The target was a bacterial CENP-V/GFA domain-containing protein, possibly a single domain of it, with this sequence: MTAADSGTETHTATCTCGSFRLKVRGAPERVYACACLECQKATGSAFAYRALYSKQAIVFDEGDKRRFRRITDTGRWMDQVFCPNCGTLIYMEAEVIEDKRVISIGCFGEPDFPRPASIFWSRRRHDWYQLDEDIVAID

The starting binder was a nanobody of 116 residues: QLQLVESGGGLVQAGGSMRLSCAASGTSFFPEMGWHRQAPGKQRELVAKIWLTEPTYDDSVKGRFTISRDNTKNTVYLQMNSLKVEDTAVYYCAAFLMGSDFTEYWGQGTQVTVSS

Predicted structure:
């Protein structure tokens, strides 16, 4: 693989009904997971599986969307952005990383998407799954 | 309770070298740590950051500054070589924790003064 090839791949995240679609170019800047209870709740899953992308990597962002904003303990805003029709959470944005989007990797539909380098709130993990040994567990 | 503690600042002659250190208190591992600086009358700007093992540098310091980390001590270092008067600034350590929240932590800053 050459450095030029890493910039030509694209990934499209879609909601369940197909009306909200987000396409990005290139590899993600970061891939991580979070097992805190809030992330489990927001995704309805055992953990959130997320890719960090610069907003400049966005090729298109199409469809109706709705935001749920919350304020963190430090007074900063965070948004969960989801399809208003089917409820699929496509991405998050945050004041601290305003030039970035954090995309729900499951919405790419790509089972070979890169695995997380780290998992946050690892002590909140359900006990039925184990991490690959090279994934950094962070509590 | 979390604190970022910088050390290593001070006065140095142009052309000289200096090493800054920043240790995070507590038991949390920070996947991203780095250094920003603020010169008088200017905005705070990124100098260098390290994500896990991947460094990123501002163009003005490439080849002169090296960021590194000691994951066993939750510590980040900035080796500054070939210092110039324009490197004079308050240098702030930053750590970034991601998860359900995106939380940034900042140190109090350490003064670096480069004299001609």

The site lay mostly on the target's strands and adjoining loops. It included hydrophobic and aromatic side chains (Tyr32, Met78, Ala94, Val96, Ile97, Phe120, Trp121, Val136 and Ile138), the positively charged Arg30, Arg70 and Arg76, and the polar Thr72 and Thr74.

All structures and binding outcomes described here were computed, and none was measured. Residues are numbered sequentially along each chain, not by an antibody scheme. Each step was made on the best design so far, called the template, and compared with it.

## Step 1: positions 51, 98 and 101

Trp51→Arg in the binder's CDR2, with Met98→Pro and Asp101→Tyr in CDR3, was predicted to be harmful. The changes replaced an aromatic ring with a positive charge, constrained the CDR3 backbone and removed an acid. Neither the starting design nor this variant could be placed reliably on the target, so no contact explained the result.

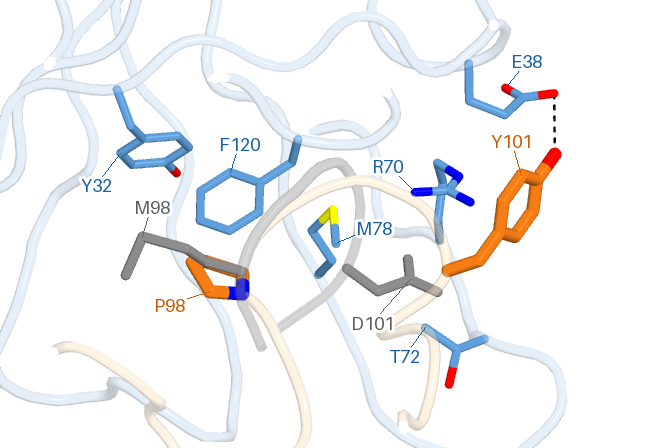
Binder changes Asp101→Tyr and Met98→Pro, with old side chains in gray, new ones in orange, and target residues including Tyr32, Arg70 and Phe120 in blue. Here and below, any dashes link polar atoms that lie close in one sampled model; a bond that most other predictions lack is treated as absent in the text.

## Step 2: positions 30, 51 and 104

Phe30→Ile in CDR1, Trp51→Phe in CDR2 and Glu104→Arg in CDR3 were together predicted to be harmful. Two hydrophobic side chains became smaller and one charge was reversed. With the binding geometry unsettled, the cost could not be traced to any one of them.

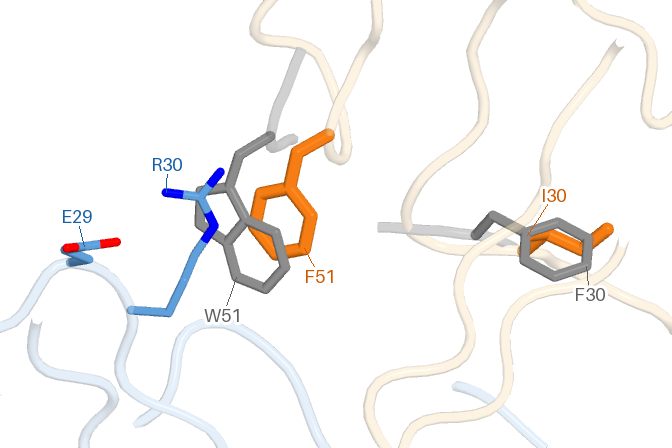
Trp51→Phe and Phe30→Ile, shown with target Glu29 and Arg30.

## Step 3: positions 51, 52, 100 and 102

Combining Trp51→Phe and Leu52→Ile in CDR2 with Ser100→Ala and Phe102→Leu in CDR3 was predicted to be harmful. Each change was fairly conservative, trimming a ring, moving a branch or removing a hydroxyl. No dependable model of the complex emerged to show which mattered.

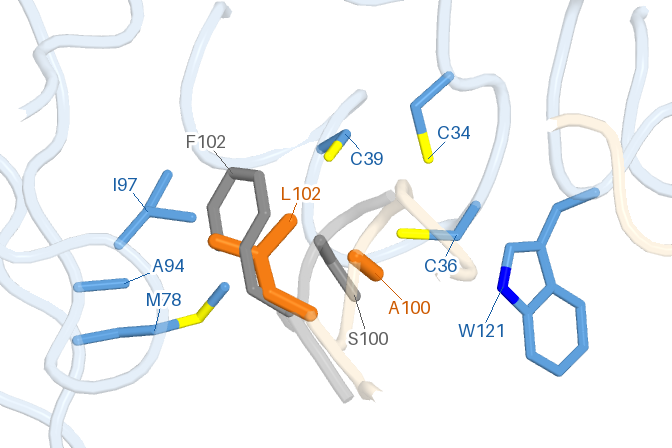
Phe102→Leu and Ser100→Ala, with target residues including Cys36, Met78, Ala94 and Ile97.

## Step 4: position 102

On its own, Phe102→Gln was predicted to be harmful. A polar amide took the place of a hydrophobic ring in CDR3. This suggested a preference for a nonpolar side chain there, although the binder's placement was too uncertain to identify a partner.

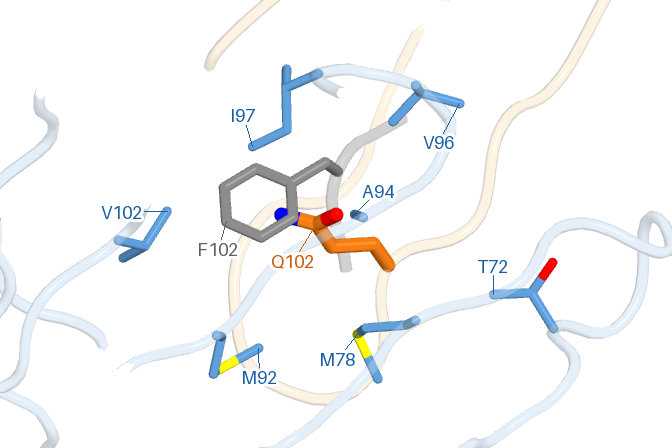
Phe102→Gln, with target residues including Met78, Met92, Ala94 and Ile97.

## Step 5: position 51

The single change Trp51→Glu was predicted to be harmful. CDR2 lost a broad aromatic surface and gained a negative charge. Either could have been responsible, and there were no trustworthy contacts to separate them.

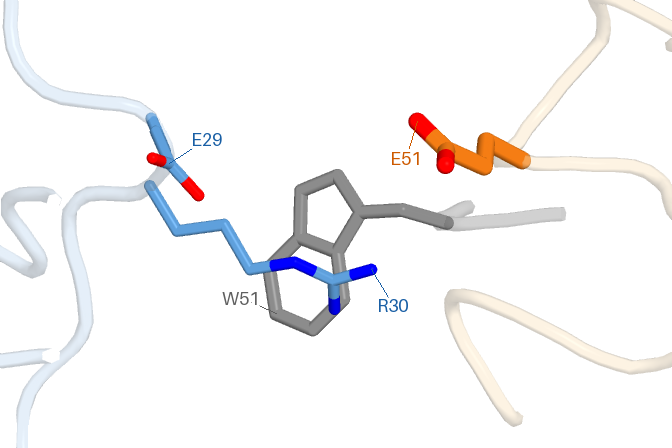
Trp51→Glu, shown with target Glu29 and Arg30.

## Step 6: positions 29 and 98

Phe29→Leu in CDR1 and Met98→Asn in CDR3 were predicted to be harmless, leaving the design about level with the template. The first kept a hydrophobic side chain and the second introduced a polar one. The binder still had no defined position on the target, so this tolerance said little about either residue, and the pair was dropped.

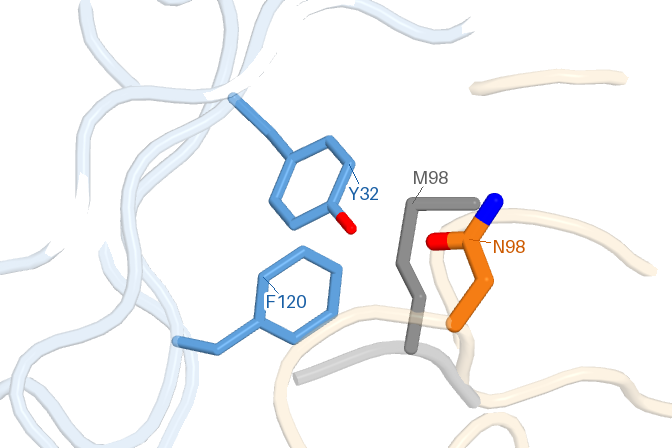
Met98→Asn, shown with target Tyr32 and Phe120.

## Step 7: positions 97, 98, 99 and 101

The CDR3 changes Leu97→Gly, Met98→Ala, Gly99→Ile and Asp101→Gln were predicted to be harmful as a set. They stripped hydrophobic bulk from two neighbouring positions, put a branched residue in place of a flexible glycine and removed a charge. The complex remained too uncertain to explain the loss.

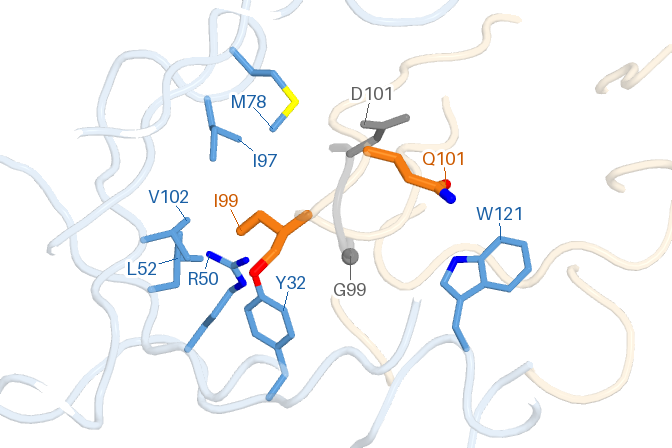
Gly99→Ile and Asp101→Gln, with target residues including Tyr32, Arg50, Met78 and Trp121.

## Step 8: position 52

Leu52→His was predicted to be harmless but brought no gain. An aliphatic side chain and a polar ring served about equally at this CDR2 position, and neither gave a reliable binding geometry. The template kept its leucine.

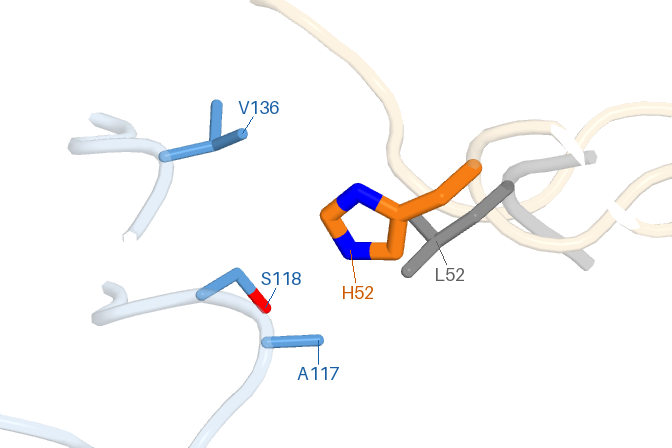
Leu52→His, shown with target Ala117, Ser118 and Val136.

## Step 9: positions 51, 96 and 99

Taken together, Trp51→Gln, Phe96→Leu and Gly99→Tyr were predicted to be harmless, with no real difference from the template. CDR2 lost an aromatic ring, while CDR3 lost one and gained another. Opposing effects could have cancelled, but there was no settled interface to inspect. The starting design remained the template.

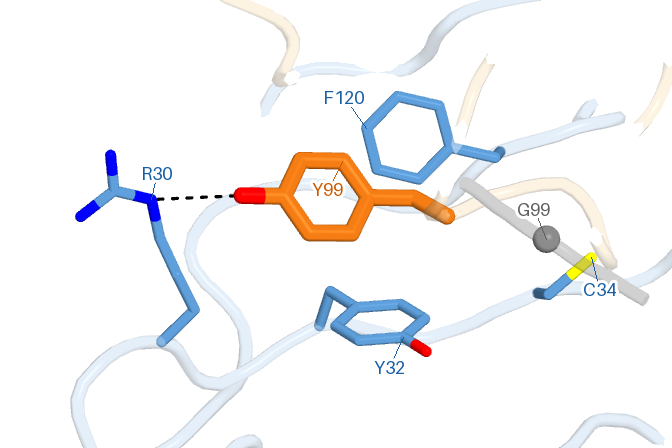
Gly99→Tyr, shown with target Arg30, Tyr32, Cys34 and Phe120.

## Step 10: positions 97 and 98

Leu97→Trp and Met98→Leu in CDR3 were predicted to be helpful, and the binder now took up a well-defined position. Its Trp97 rested against target Phe120, Trp121 and Ile138. Binder Leu98 also met Phe120, and its backbone formed a hydrogen bond to target Tyr32.

A large indole beside a branched aliphatic side chain can bury much of such a hydrophobic patch, which probably gave the loop an anchor. The two changes were not tested separately, and both entered the template.

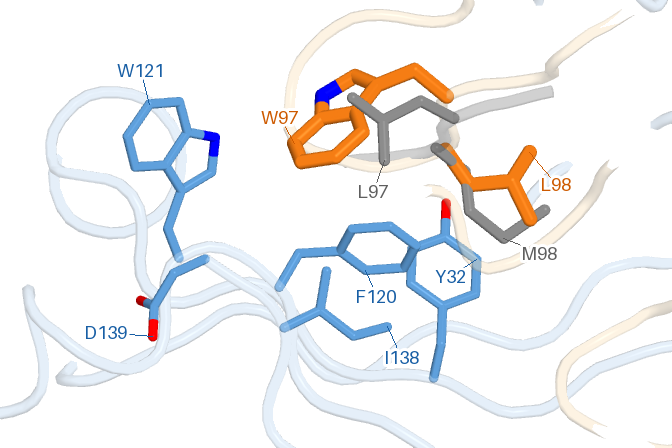
Leu97→Trp and Met98→Leu, with target residues including Tyr32, Phe120, Trp121 and Ile138.

## Step 11: position 104

Glu104→Leu in CDR3 was predicted to be harmless, with no net benefit. The glutamate had formed a salt bridge with target Arg76 and leaned on target Val96. Leucine only grazed Val96, and binder Trp97 lost its contact with target Trp121. The salt bridge apparently added little, perhaps because pairing charges also costs them some hydration. The template was unchanged.

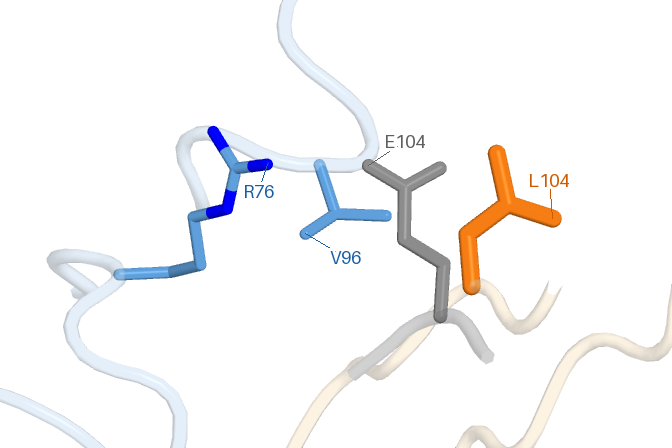
Glu104→Leu, shown with target Arg76 and Val96.

## Step 12: positions 99, 101 and 104

Gly99→Tyr, Asp101→Asn and Glu104→Asp were predicted to be severely harmful, and the binder lost its defined placement. In the template, Gly99 had lain just within reach of target Tyr32, Cys34, Arg50 and Phe120. Binder Asp101 had made a salt bridge with target Arg70 and touched Thr72 and Met78, though it sat near the like charge of target Asp73. Binder Glu104 had paired with target Arg76.

Tyrosine may have crowded the space around the glycine, asparagine could not keep the ion pair, and the shorter aspartate may have fallen short of Arg76. These possible causes could not be separated, and all three changes were discarded.

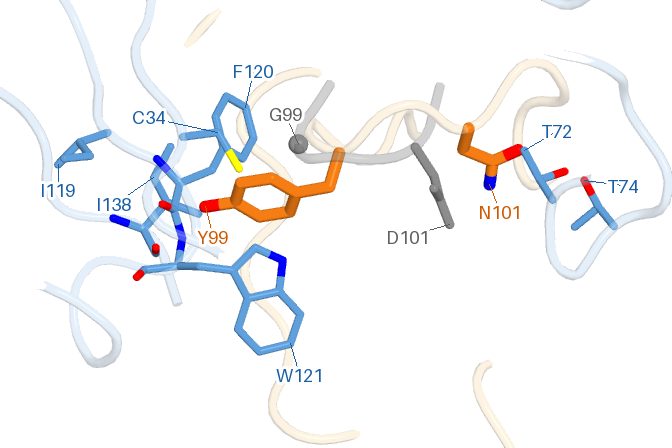
Gly99→Tyr and Asp101→Asn laid onto the template's pose, with target residues including Cys34, Thr72, Phe120 and Trp121.

## Step 13: position 96

Made alone, Phe96→Leu was predicted to be helpful. At this CDR3 position the phenylalanine had lain against target Val96, whereas the leucine met target Ile97. Elsewhere, binder Phe29 gained contact with target Val136, and binder Phe102 with target Arg50.

The smaller, still hydrophobic side chain may have let CDR1 and CDR3 settle more closely. The same change had shown no benefit in step 9, with different companions and a different template. This time it was carried forward.

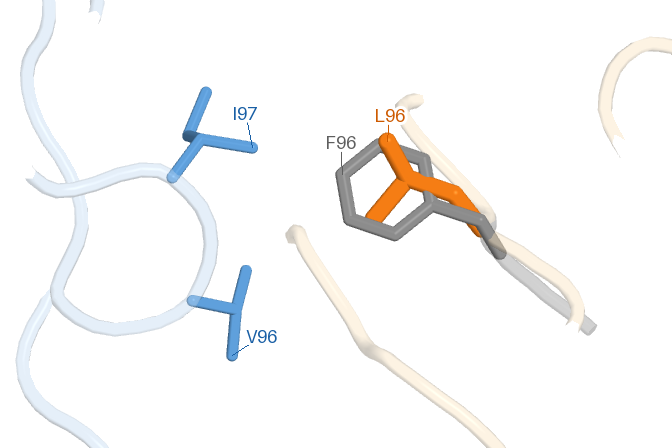
Phe96→Leu, shown with target Val96 and Ile97.

## Step 14: position 51

Trp51→Gln was predicted to be harmful by a wide margin. The tryptophan had lain against target Arg30, and without it the complex could no longer be modelled with confidence. An aromatic face suits arginine's flat, charged group and aliphatic stem, and a flexible amide was probably a poor substitute. The template kept Trp51.

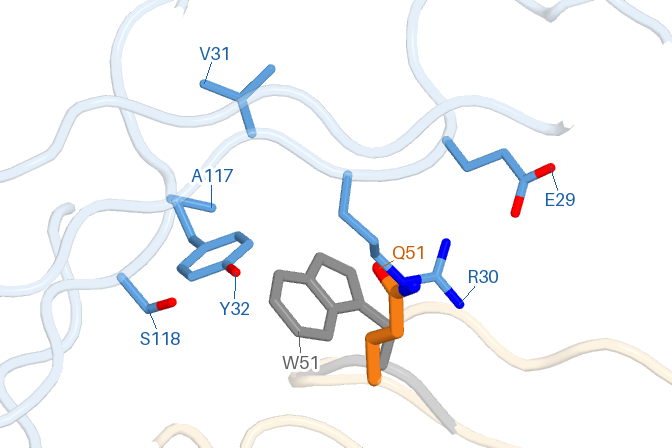
Trp51→Gln laid onto the template's pose, with target residues including Glu29, Arg30 and Tyr32.

## Step 15: positions 32, 51, 102 and 103

Glu32→Asp in CDR1, Trp51→Tyr in CDR2, and Phe102→Pro and Thr103→Glu in CDR3 were jointly predicted to be helpful. Binder Asp32 preserved the salt bridge to target Arg30, and Tyr51 kept a ring against that arginine. Binder Thr103 had only brushed target Thr74 and Val96, but Glu103 hydrogen-bonded to Thr74 and lay along target Arg76 in a salt bridge.

Some contacts were given up. Binder Phe102 had reached target Arg50, Met78, Met92, Ala94, Ile97 and Val102, of which proline retained Met78 and Ala94. Backbone hydrogen bonds from binder Leu98 to target Tyr32 and from binder Gly99 to target Arg50 also disappeared. The new polar contacts, and perhaps a stiffer loop, may have outweighed these losses, but no single change could be credited. All four joined the template.

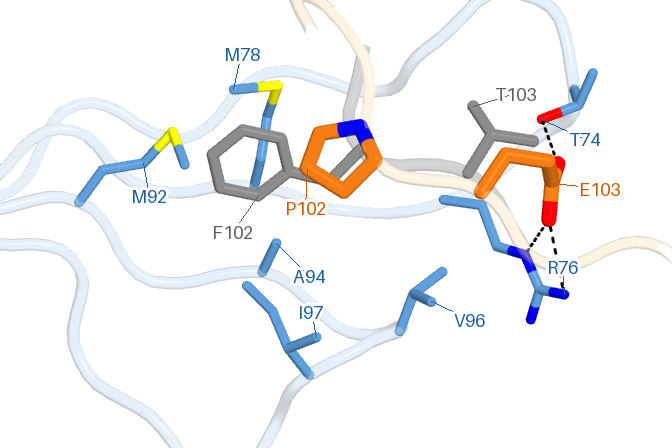
Phe102→Pro and Thr103→Glu, with target residues including Thr74, Arg76, Met78 and Ala94.

## Step 16: positions 30, 56 and 104

The set Phe30→Val, Thr56→Asp and Glu104→Leu was predicted to be helpful and was kept. Binder positions 30 in CDR1 and 56 in CDR2 made no lasting contact with the target before or after. Leu104 gave up the glutamate's salt bridge and only skimmed target Arg76 and Val96, while binder Glu103 still paired with Arg76.

The gains appeared elsewhere. Binder Thr27 and Ser28 formed hydrogen bonds to the backbone of target Asp139, Ser28 through its own backbone, and binder Leu98 reached target Arg30. A smaller residue at binder position 30 might have let CDR1 shift, but the changed residues' own contacts did not explain the improvement.

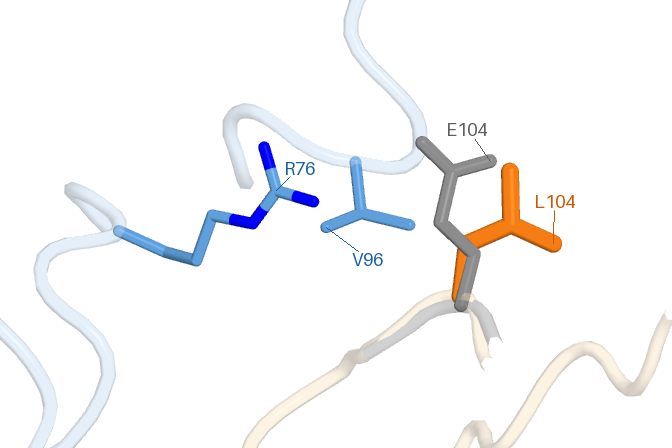
Glu104→Leu, drawn with target Arg76 and Val96.

## Step 17: position 102

Pro102→Ile was predicted to be harmless, with no clear advantage. Proline had by now been touching target Met78, Ala94 and Ile97, and isoleucine kept these and added Val96. Binder Leu98 regained its backbone hydrogen bond to target Tyr32 but lost contact with Ile97, and binder Asp101 came close to the like-charged target Asp73. The gains and losses seemed to balance, and proline stayed.

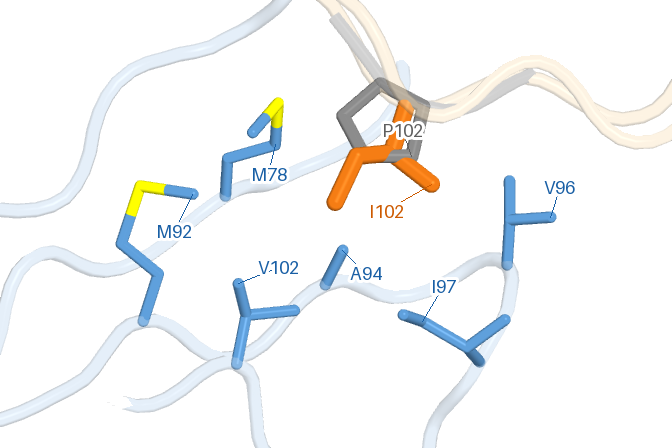
Pro102→Ile, with target residues including Met78, Ala94, Val96 and Ile97.

## The final design

The best design was the template from step 16, predicted to be far better than the start and modelled with a confident interface. It carried Phe30→Val, Glu32→Asp, Trp51→Tyr, Thr56→Asp, Phe96→Leu, Leu97→Trp, Met98→Leu, Phe102→Pro, Thr103→Glu and Glu104→Leu.

Its sequence was: QLQLVESGGGLVQAGGSMRLSCAASGTSFVPDMGWHRQAPGKQRELVAKIYLTEPDYDDSVKGRFTISRDNTKNTVYLQMNSLKVEDTAVYYCAALWLGSDPELYWGQGTQVTVSS

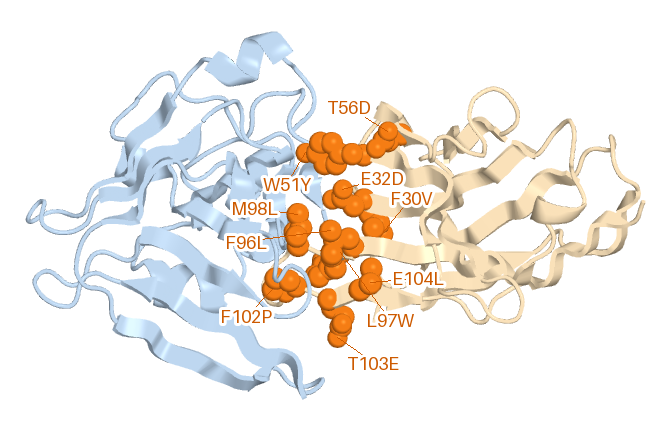
The whole final complex, with the target in pale blue, the binder in pale orange and side chains that differ from the start as orange spheres.

## What this target wants from a binder

The predictions favored a hydrophobic CDR3 at the centre of the interface. Binder Trp97 and Leu98 covered the patch around target Tyr32, Phe120 and Ile138, and leucine at binder position 96 fitted against target Ile97. Binder position 102 suited a nonpolar residue facing target Met78 and Ala94, with proline and isoleucine about equal.

Around this core, the favored design met target arginines with acids: binder Asp32 with Arg30, Asp101 with Arg70, and Glu103 with Arg76. Tryptophan or tyrosine at binder position 51 also lay against Arg30. In CDR1, Phe29 and Pro31 extended the hydrophobic contact around target Ile138, while Thr27 and Ser28 held the backbone of target Asp139. Binder position 104 did not need an acid.

The predictions argued against glutamine or glutamate at binder position 51 and glutamine at 102. They also suggested caution about enlarging Gly99 while removing the charge of Asp101, although that evidence came only from combined changes.